A nanobody against an archaeal PemK/MazF toxin

A tyrosine, with its broad ring and hydrogen-bonding hydroxyl, stood out among the charged residues at this site. It lay on a strand of the target, an archaeal PemK/MazF family toxin from a type II toxin-antitoxin system. All structures and binding outcomes here were computed, and none was measured.

Target: MRYVGQHRLIYLWCNILAVKWKNFKTKFKEIWQVDVTYTDTQSHEQKGLRPCLIIKEFKTGYMVLVIPFTGELGAERFPYTTKIEKSKENGLDSDSIALVFQMKSISKKRFKYKRGKISSNKYNNIEIHIKNIFSLM

Starting nanobody: QVQLQESGGGLVQAGGSLRLSCAASGSTVSSRTMGWYRQAPGKEREFVAAILRNGITNYADSVKGRFTISRDNAKNTVYLQMNSLKPEDTAVYYCAVDRSDRFRGRYWGQGTQVTVSS

Predicted structure:
């Protein structure tokens, strides 16, 4: 897998242009609104913001390991998912499914704003899925 | 179908103030995250402010302390109060309903021009 933040040209560009303007910090268990871009040709709306759970901000200062959420509640039928009900603390607009199997590293450039923080109980459920994915149990 | 209409833009001297309004129809401003974005010539559209369904507000670092987002549920309208304006705030300002629950886009208004002279 190609490591985006390690490419020499991308790294230089981030140091000169993007890093100074994206000097905010994320914290473990926060939920942020993030612009996730992908090329699903079966979707009429290819670009959009979605909530993502913060797992790890890497020491490079601009990449963050996240778990994205979906509002498609039918996704709960897939393995490695967790339902997250909306609450004041997590700042979700609607009940969502955490897609643990879609965990990915995303640039802080794509981060827009913080929504809230996941409850410890729901994080414990997610952690079990993470451990199973990596065979750590 | 959601429709958003921005108003209140204009020309103002640096240090001045403007209040933008976003009247919404087809969606209730209190039931969705509402946001303001801006786009300066030659730049990508950037986040400015959001007000979440639960009332929590968020701001880009560049506008914190100077801009305030609010909503009036009775008028189904979102506001952006902009104080201590700087030339770098010059942009077209867009109101948006931020869809947060899937890979769907959001609804945008037509935009309103804000020009801050030095």
């Amino acid at each position: 897998m190609r490591y985006v933040g390690q490419h020499r040209l991308i790294y230089l560009w981030c140091n000169i242009l993007a890093v100074k303007w994206k000097n905010f910090k994320t914290k473990f268990k926060e939920i942020w609104q993030v612009d996730v871009t992908y090329t699903d040709t079966q979707s009429h709306e290819q670009k959009g913001l979605r909530p993502c759970l913060i797992i790890k901000e890497f020491k490079t200062g601009y990449m963050v390991l996240v778990i994205p959420f979906t509002g498609e509640l039918g996704a709960e039928r897939f393995p490695y998912t967790t339902k997250i009900e909306k609450s004041k603390e997590n700042g979700l607009d609607s009940d969502s499914i955490a897609l643990v199997f879609q965990m990915k590293s995303i640039s802080k450039k794509r981060f827009k704003y913080k929504r809230g923080k996941i409850s410890s109980n729901k994080y414990n459920n997610i952690e079990i899925h993470i451990k199973n994915i990596f065979s750590l149990m | 179908q959601v429709q958003l209409q921005e108003s209140g833009g204009g020309l103002v001297q640096a240090g001045g103030s403007l209040r933008l309004s976003c009247a919404a129809s087809g969606s209730t401003v209190s039931s969705r995250t509402m946001g303001w974005y801006r786009q300066a010539p030659g730049k990508e559209r950037e986040f400015v402010a959001a007000i979440l369904r639960n009332g929590i507000t968020n701001y880009a670092d560049s506008v914190k302390g100077r801009f305030t987002i609010s909503r009036d549920n009775a008028k189904n309208t979102v506001y952006l109060q902009m104080n201590s304006l700087k030339p770098e705030d010059t942009a077209v300002y867009y109101c948006a309903v931020d869809r947060s629950d899937r890979f769907r886009g959001r609804y945008w208004g037509q935009g309103t021009q804000v020009t801050v002279s030095s």

Residues were numbered sequentially along each chain, without an antibody numbering scheme. Each mutant was made from the current lead and compared with it, beginning with the starting nanobody, which the model could not place reliably on the target.

The first substitution, L52A, shortened a CDR2 leucine with no assignable contacts. It brought a predicted loss. The pose stayed uncertain, leaving no structural explanation.

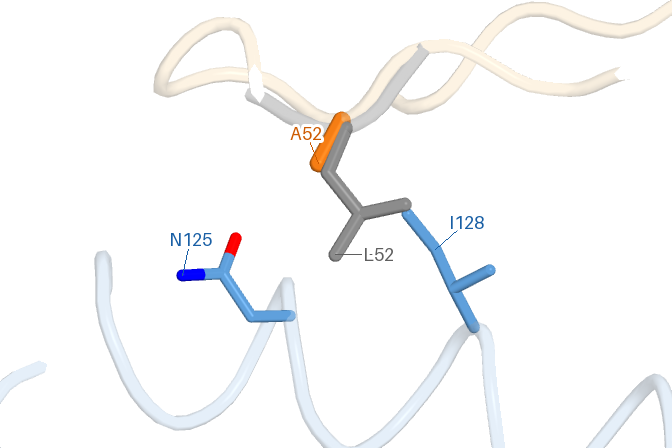
L52A near target N125 and I128, with the old side chain gray, the new one orange and target residues blue. Here and below, any dashes link polar atoms that lie close in one sampled model; the text goes by what most predictions agree on, which may be fewer bonds.

S100R replaced a CDR3 serine whose partners were likewise unknown. This mutant was less likely to bind, by the model. It too lacked a dependable pose from which to read a cause.

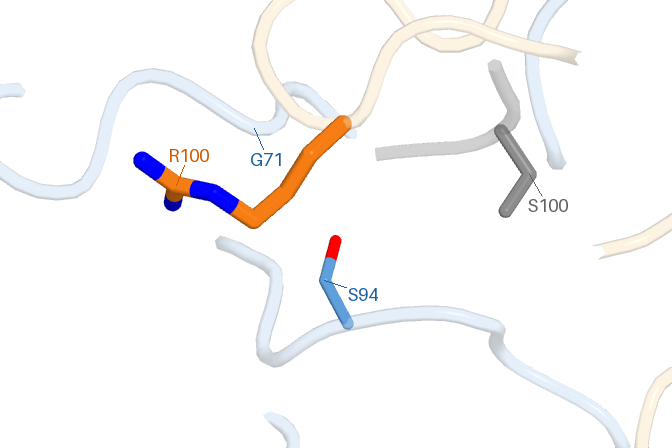
S100R with target G71 and S94.

R53S exchanged a CDR2 arginine, also without defined contacts, for serine. A predicted gain made this the current lead. The nanobody now had a credible pose, in which S53 lay against target D93 and hydrogen-bonded to it through both backbone and side chain. A short hydroxyl probably let the loop approach that carboxylate more closely than arginine could.

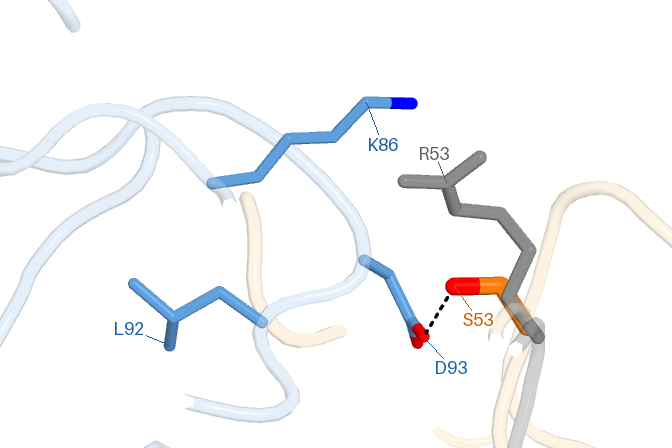
R53S with target K86, L92 and D93.

A50F enlarged a CDR2 alanine that rested on target Y113. The predicted loss was large. No reliable pose remained, suggesting that the space beside the tyrosine could not hold another ring.

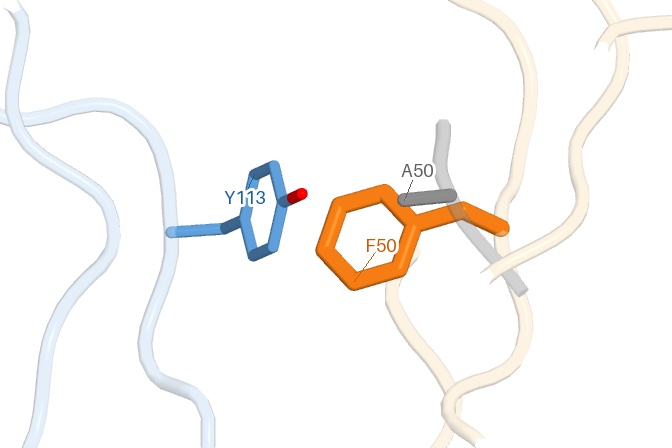
A50F beside target Y113.

D98L and R104S came together in CDR3, where D98 had hydrogen-bonded to target Y113 and R104 had grazed target Q46. The pair was predicted to diminish binding. L98 only brushed target Q33, D93, Y113 and R115, and S104 skimmed target K47 to L49. Binder F103 picked up packing on target P51 and G71, which apparently did not offset the missing hydrogen bond.

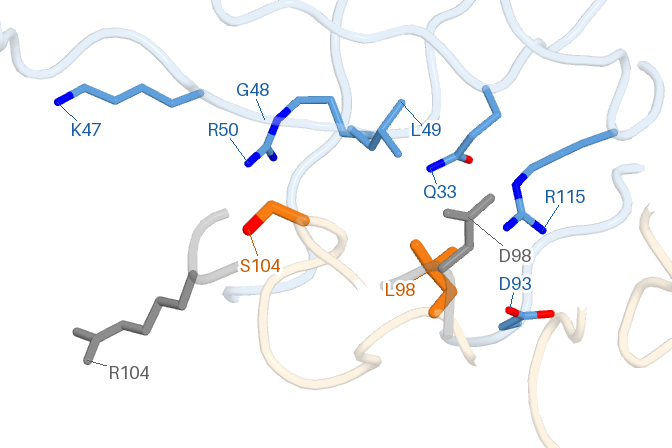
D98L and R104S with target Q33, K47, L49, D93 and R115.

T33A was paired with D98Q. In CDR1, T33 had hydrogen-bonded to target D93 and R115 and leaned on target Y113, the partner of binder D98. By the model, this mutant was far less likely to bind. Its pose became uncertain, and either the missing hydroxyl or the missing charge could have been responsible.

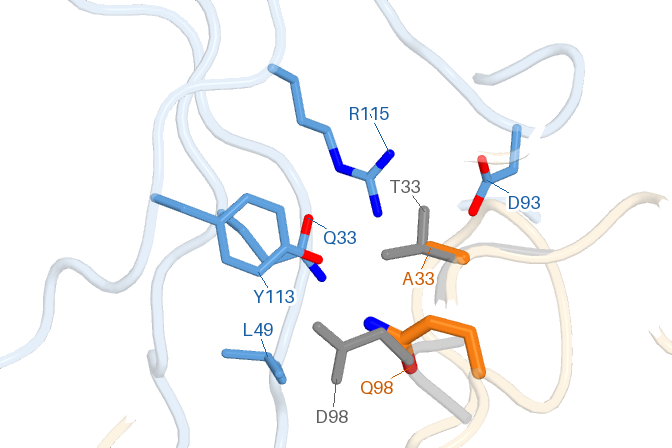
T33A and D98Q, laid onto the earlier pose, with target D93, Y113 and R115.

N54Q and D101Y altered a CDR2 asparagine bonded to the backbone of target K88 and a CDR3 aspartate at the fringe of target G71 and E72. A predicted loss followed. Q54 lay against K88 and bonded to the backbone of target L92 instead, while Y101 made only glancing contacts. The longer amide may have fitted less well, but the effects were not separated.

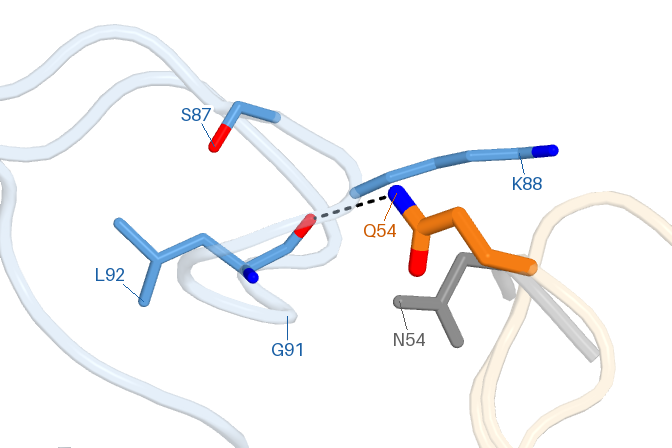
N54Q with target K88, G91 and L92.

D98L was then made alone, changing the aspartate bonded to target Y113. It was predicted to diminish binding sharply. No pose could be trusted, which suggested that this position needed a hydrogen-bond acceptor. Why the same substitution cost less alongside R104S was unclear.

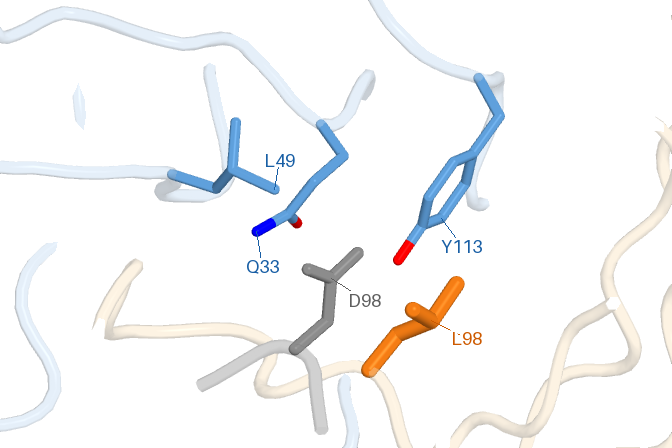
D98L with target Q33, L49 and Y113.

F103D and R104Y changed neighbors in CDR3: F103 had packed against target R50, and R104 had scarcely reached target Q46. The pair was predicted to boost binding, and both were carried forward. In a shifted pose, D103 formed a salt bridge with R50 and hydrogen bonds to target T70 and the G71 backbone. Y104 spread over target R50, P51 and F69 to G71, and hydrogen-bonded to target S96. Charge pairing and ring packing both plausibly helped.

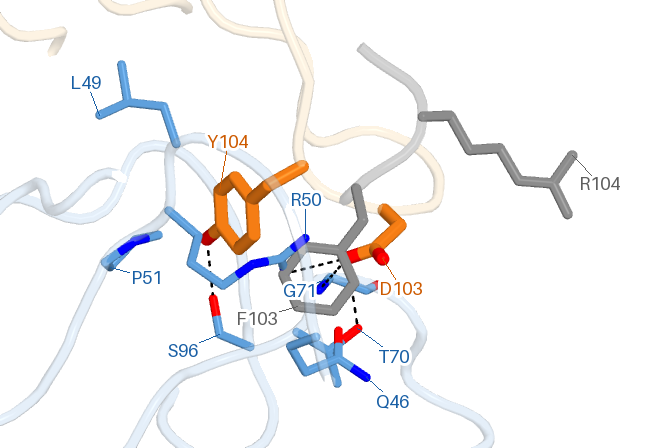
F103D and R104Y, with the old binder laid onto the new pose, near target R50, P51, T70, G71 and S96.

I56R and D98E followed. I56, in CDR2, had no lasting contact, while D98 now bonded to target Y113 and formed a salt bridge with target R115, close to the like charge of target D93. This mutant was more likely to bind, by the model, and became the current lead. E98 preserved those interactions, added a hydrogen bond to target Q33 and packed on Q33 and target L49. R56 merely sat near the like-charged target K114, so glutamate's longer reach was the likelier, though unproven, explanation.

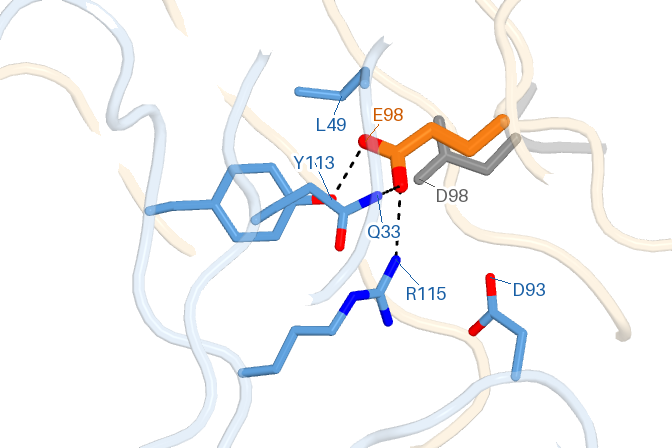
D98E with target Q33, L49, D93, Y113 and R115.

S31E and Y104L replaced a CDR1 serine that brushed target D93 and the tyrosine lying over target R50 and P51. The outcome was a predicted loss. E31 remained peripheral, L104 packed only on target K47, and binder E98 lost its bond to target Q33. Leucine probably could not stand in for the ring and hydroxyl, though an acid near D93 may also have hurt.

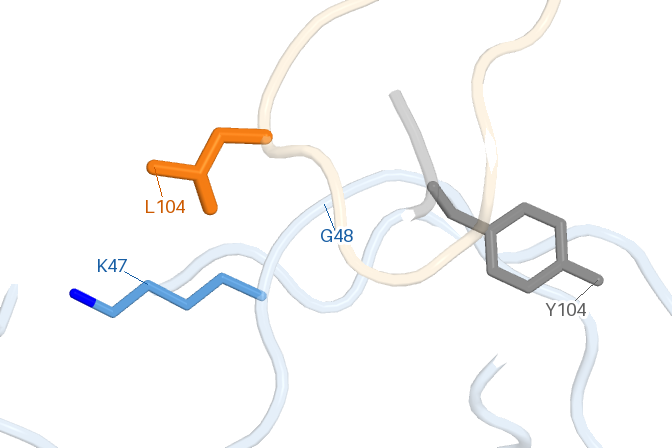
Y104L, with the old binder laid onto the new pose, near target K47 and G48.

S53H and N58F both fell in CDR2. S53 had been bonded to target D93, and N58 had rested on target Y113 while bonding to the target K114 backbone. Together they gave a large predicted loss. H53 still touched D93 but bonded to the target L92 backbone instead, and F58 packed on Y113 and K114 without a hydrogen bond. Binder E98 and S100 also lost their bonds to target Y113 and S94, as if the added bulk had disturbed the wider interface.

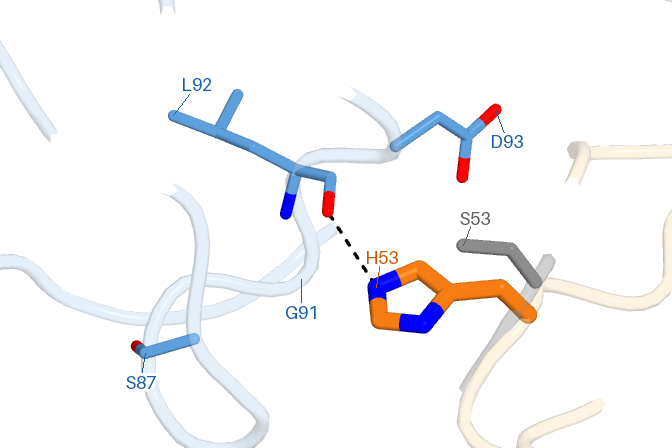
S53H with target G91, L92 and D93.

R32N changed a CDR1 arginine in marginal contact with target D93. It yielded a predicted gain and joined the current lead. N32 was just as marginal. Elsewhere, binder D103 gained a backbone hydrogen bond to target R50, while binder R102 lost one to target E72. These mixed changes did not clearly explain the result.

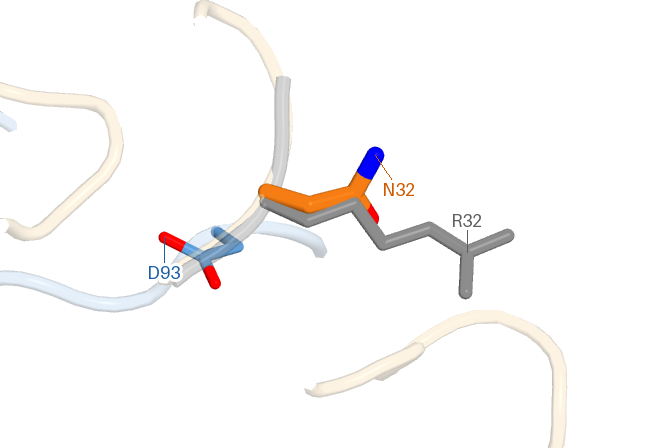
R32N beside target D93.

Y104R restored the original arginine in place of the tyrosine that covered target R50, P51 and G71 and bonded to target S96. This was predicted to diminish binding. R104 found no steady partner, and binder F47, S100 and D103 each lost an interaction. As a lone substitution, it pointed to a role for the tyrosine itself, perhaps in bracing CDR3.

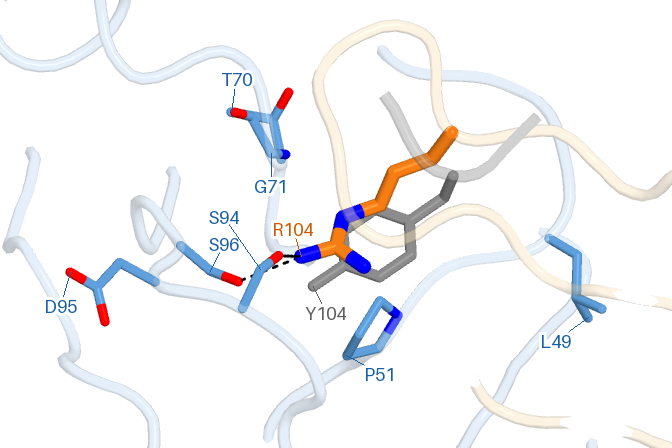
Y104R with target P51, T70, G71 and S96.

E98D and S100I shortened the glutamate bound to target Q33, Y113 and R115 and replaced a serine bonded to target S94. The model rated this mutant less likely to bind. D98 held Q33 and R115 but missed Y113, and I100 could only pack against target D93 and S94. Either lost hydrogen bond might have accounted for the drop.

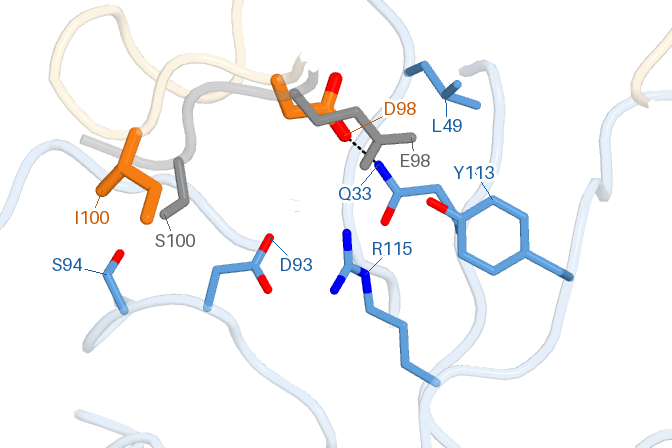
E98D and S100I with target Q33, S94, Y113 and R115.

R106A trimmed a CDR3 arginine that lay against target L49. Predicted binding was essentially unchanged, and the current lead was kept. A106 still packed on L49, while contacts elsewhere were both gained and lost. The arginine's charged tip seemed dispensable.

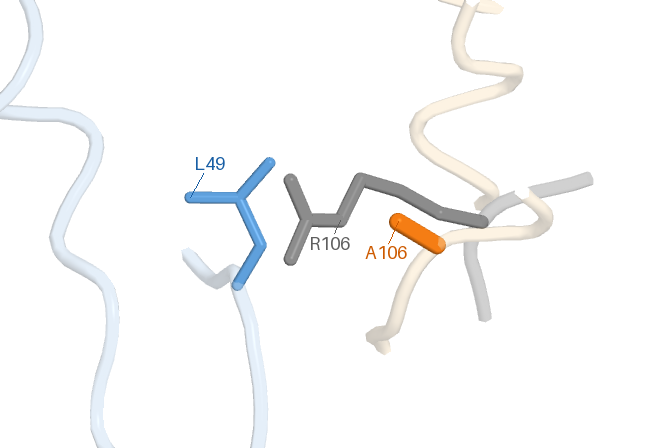
R106A beside target L49.

L52Y swapped the CDR2 leucine packed against target Y113 and R115 for tyrosine. A large predicted loss resulted. The model no longer settled on a pose, probably because the ring crowded those residues.

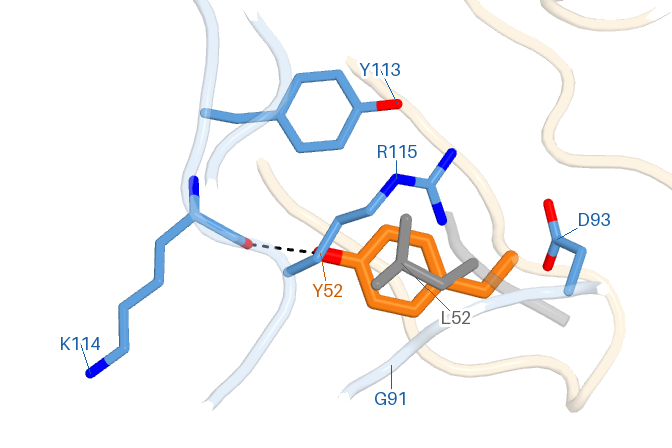
L52Y with target D93, Y113 and R115.

The best design overall carried R32N, R53S, I56R, D98E, F103D and R104Y. It was far more likely to bind than the start, by the model, and its interface was predicted with confidence.

Final nanobody: QVQLQESGGGLVQAGGSLRLSCAASGSTVSSNTMGWYRQAPGKEREFVAAILSNGRTNYADSVKGRFTISRDNAKNTVYLQMNSLKPEDTAVYYCAVERSDRDYGRYWGQGTQVTVSS

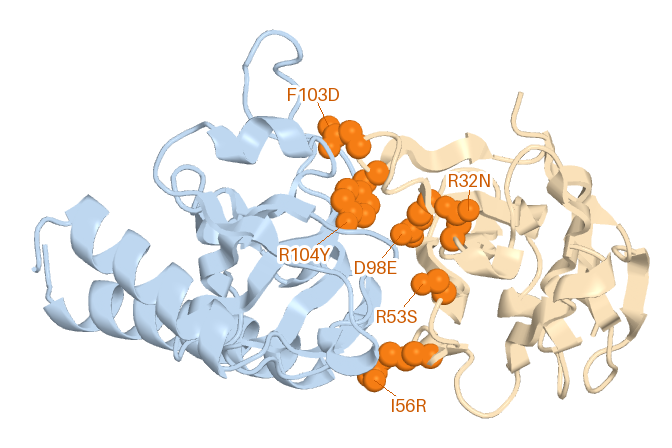
The final complex, with the target pale blue, the binder pale orange and side chains that differ from the start as orange spheres.

The predictions favored compact packing around target Y113, supplied by binder A50, L52 and N58 alongside framework F47. At target D93 they favored small hydroxyl side chains, binder T33 and S53, with binder N54 and S100 bonding to nearby target K88 and S94. In CDR3 they favored an acid at 98, probably glutamate, for target Q33, Y113 and R115, an aspartate at 103 for target R50, and a tyrosine at 104 across target P51 and G71, though the preferences for E98 and D103 came from paired substitutions. Binder position 106 tolerated a small residue. The model disfavored rings at binder 50 or 52, added bulk at 53 and 58 together, leucine at 98, and arginine at 32, 53 or 104.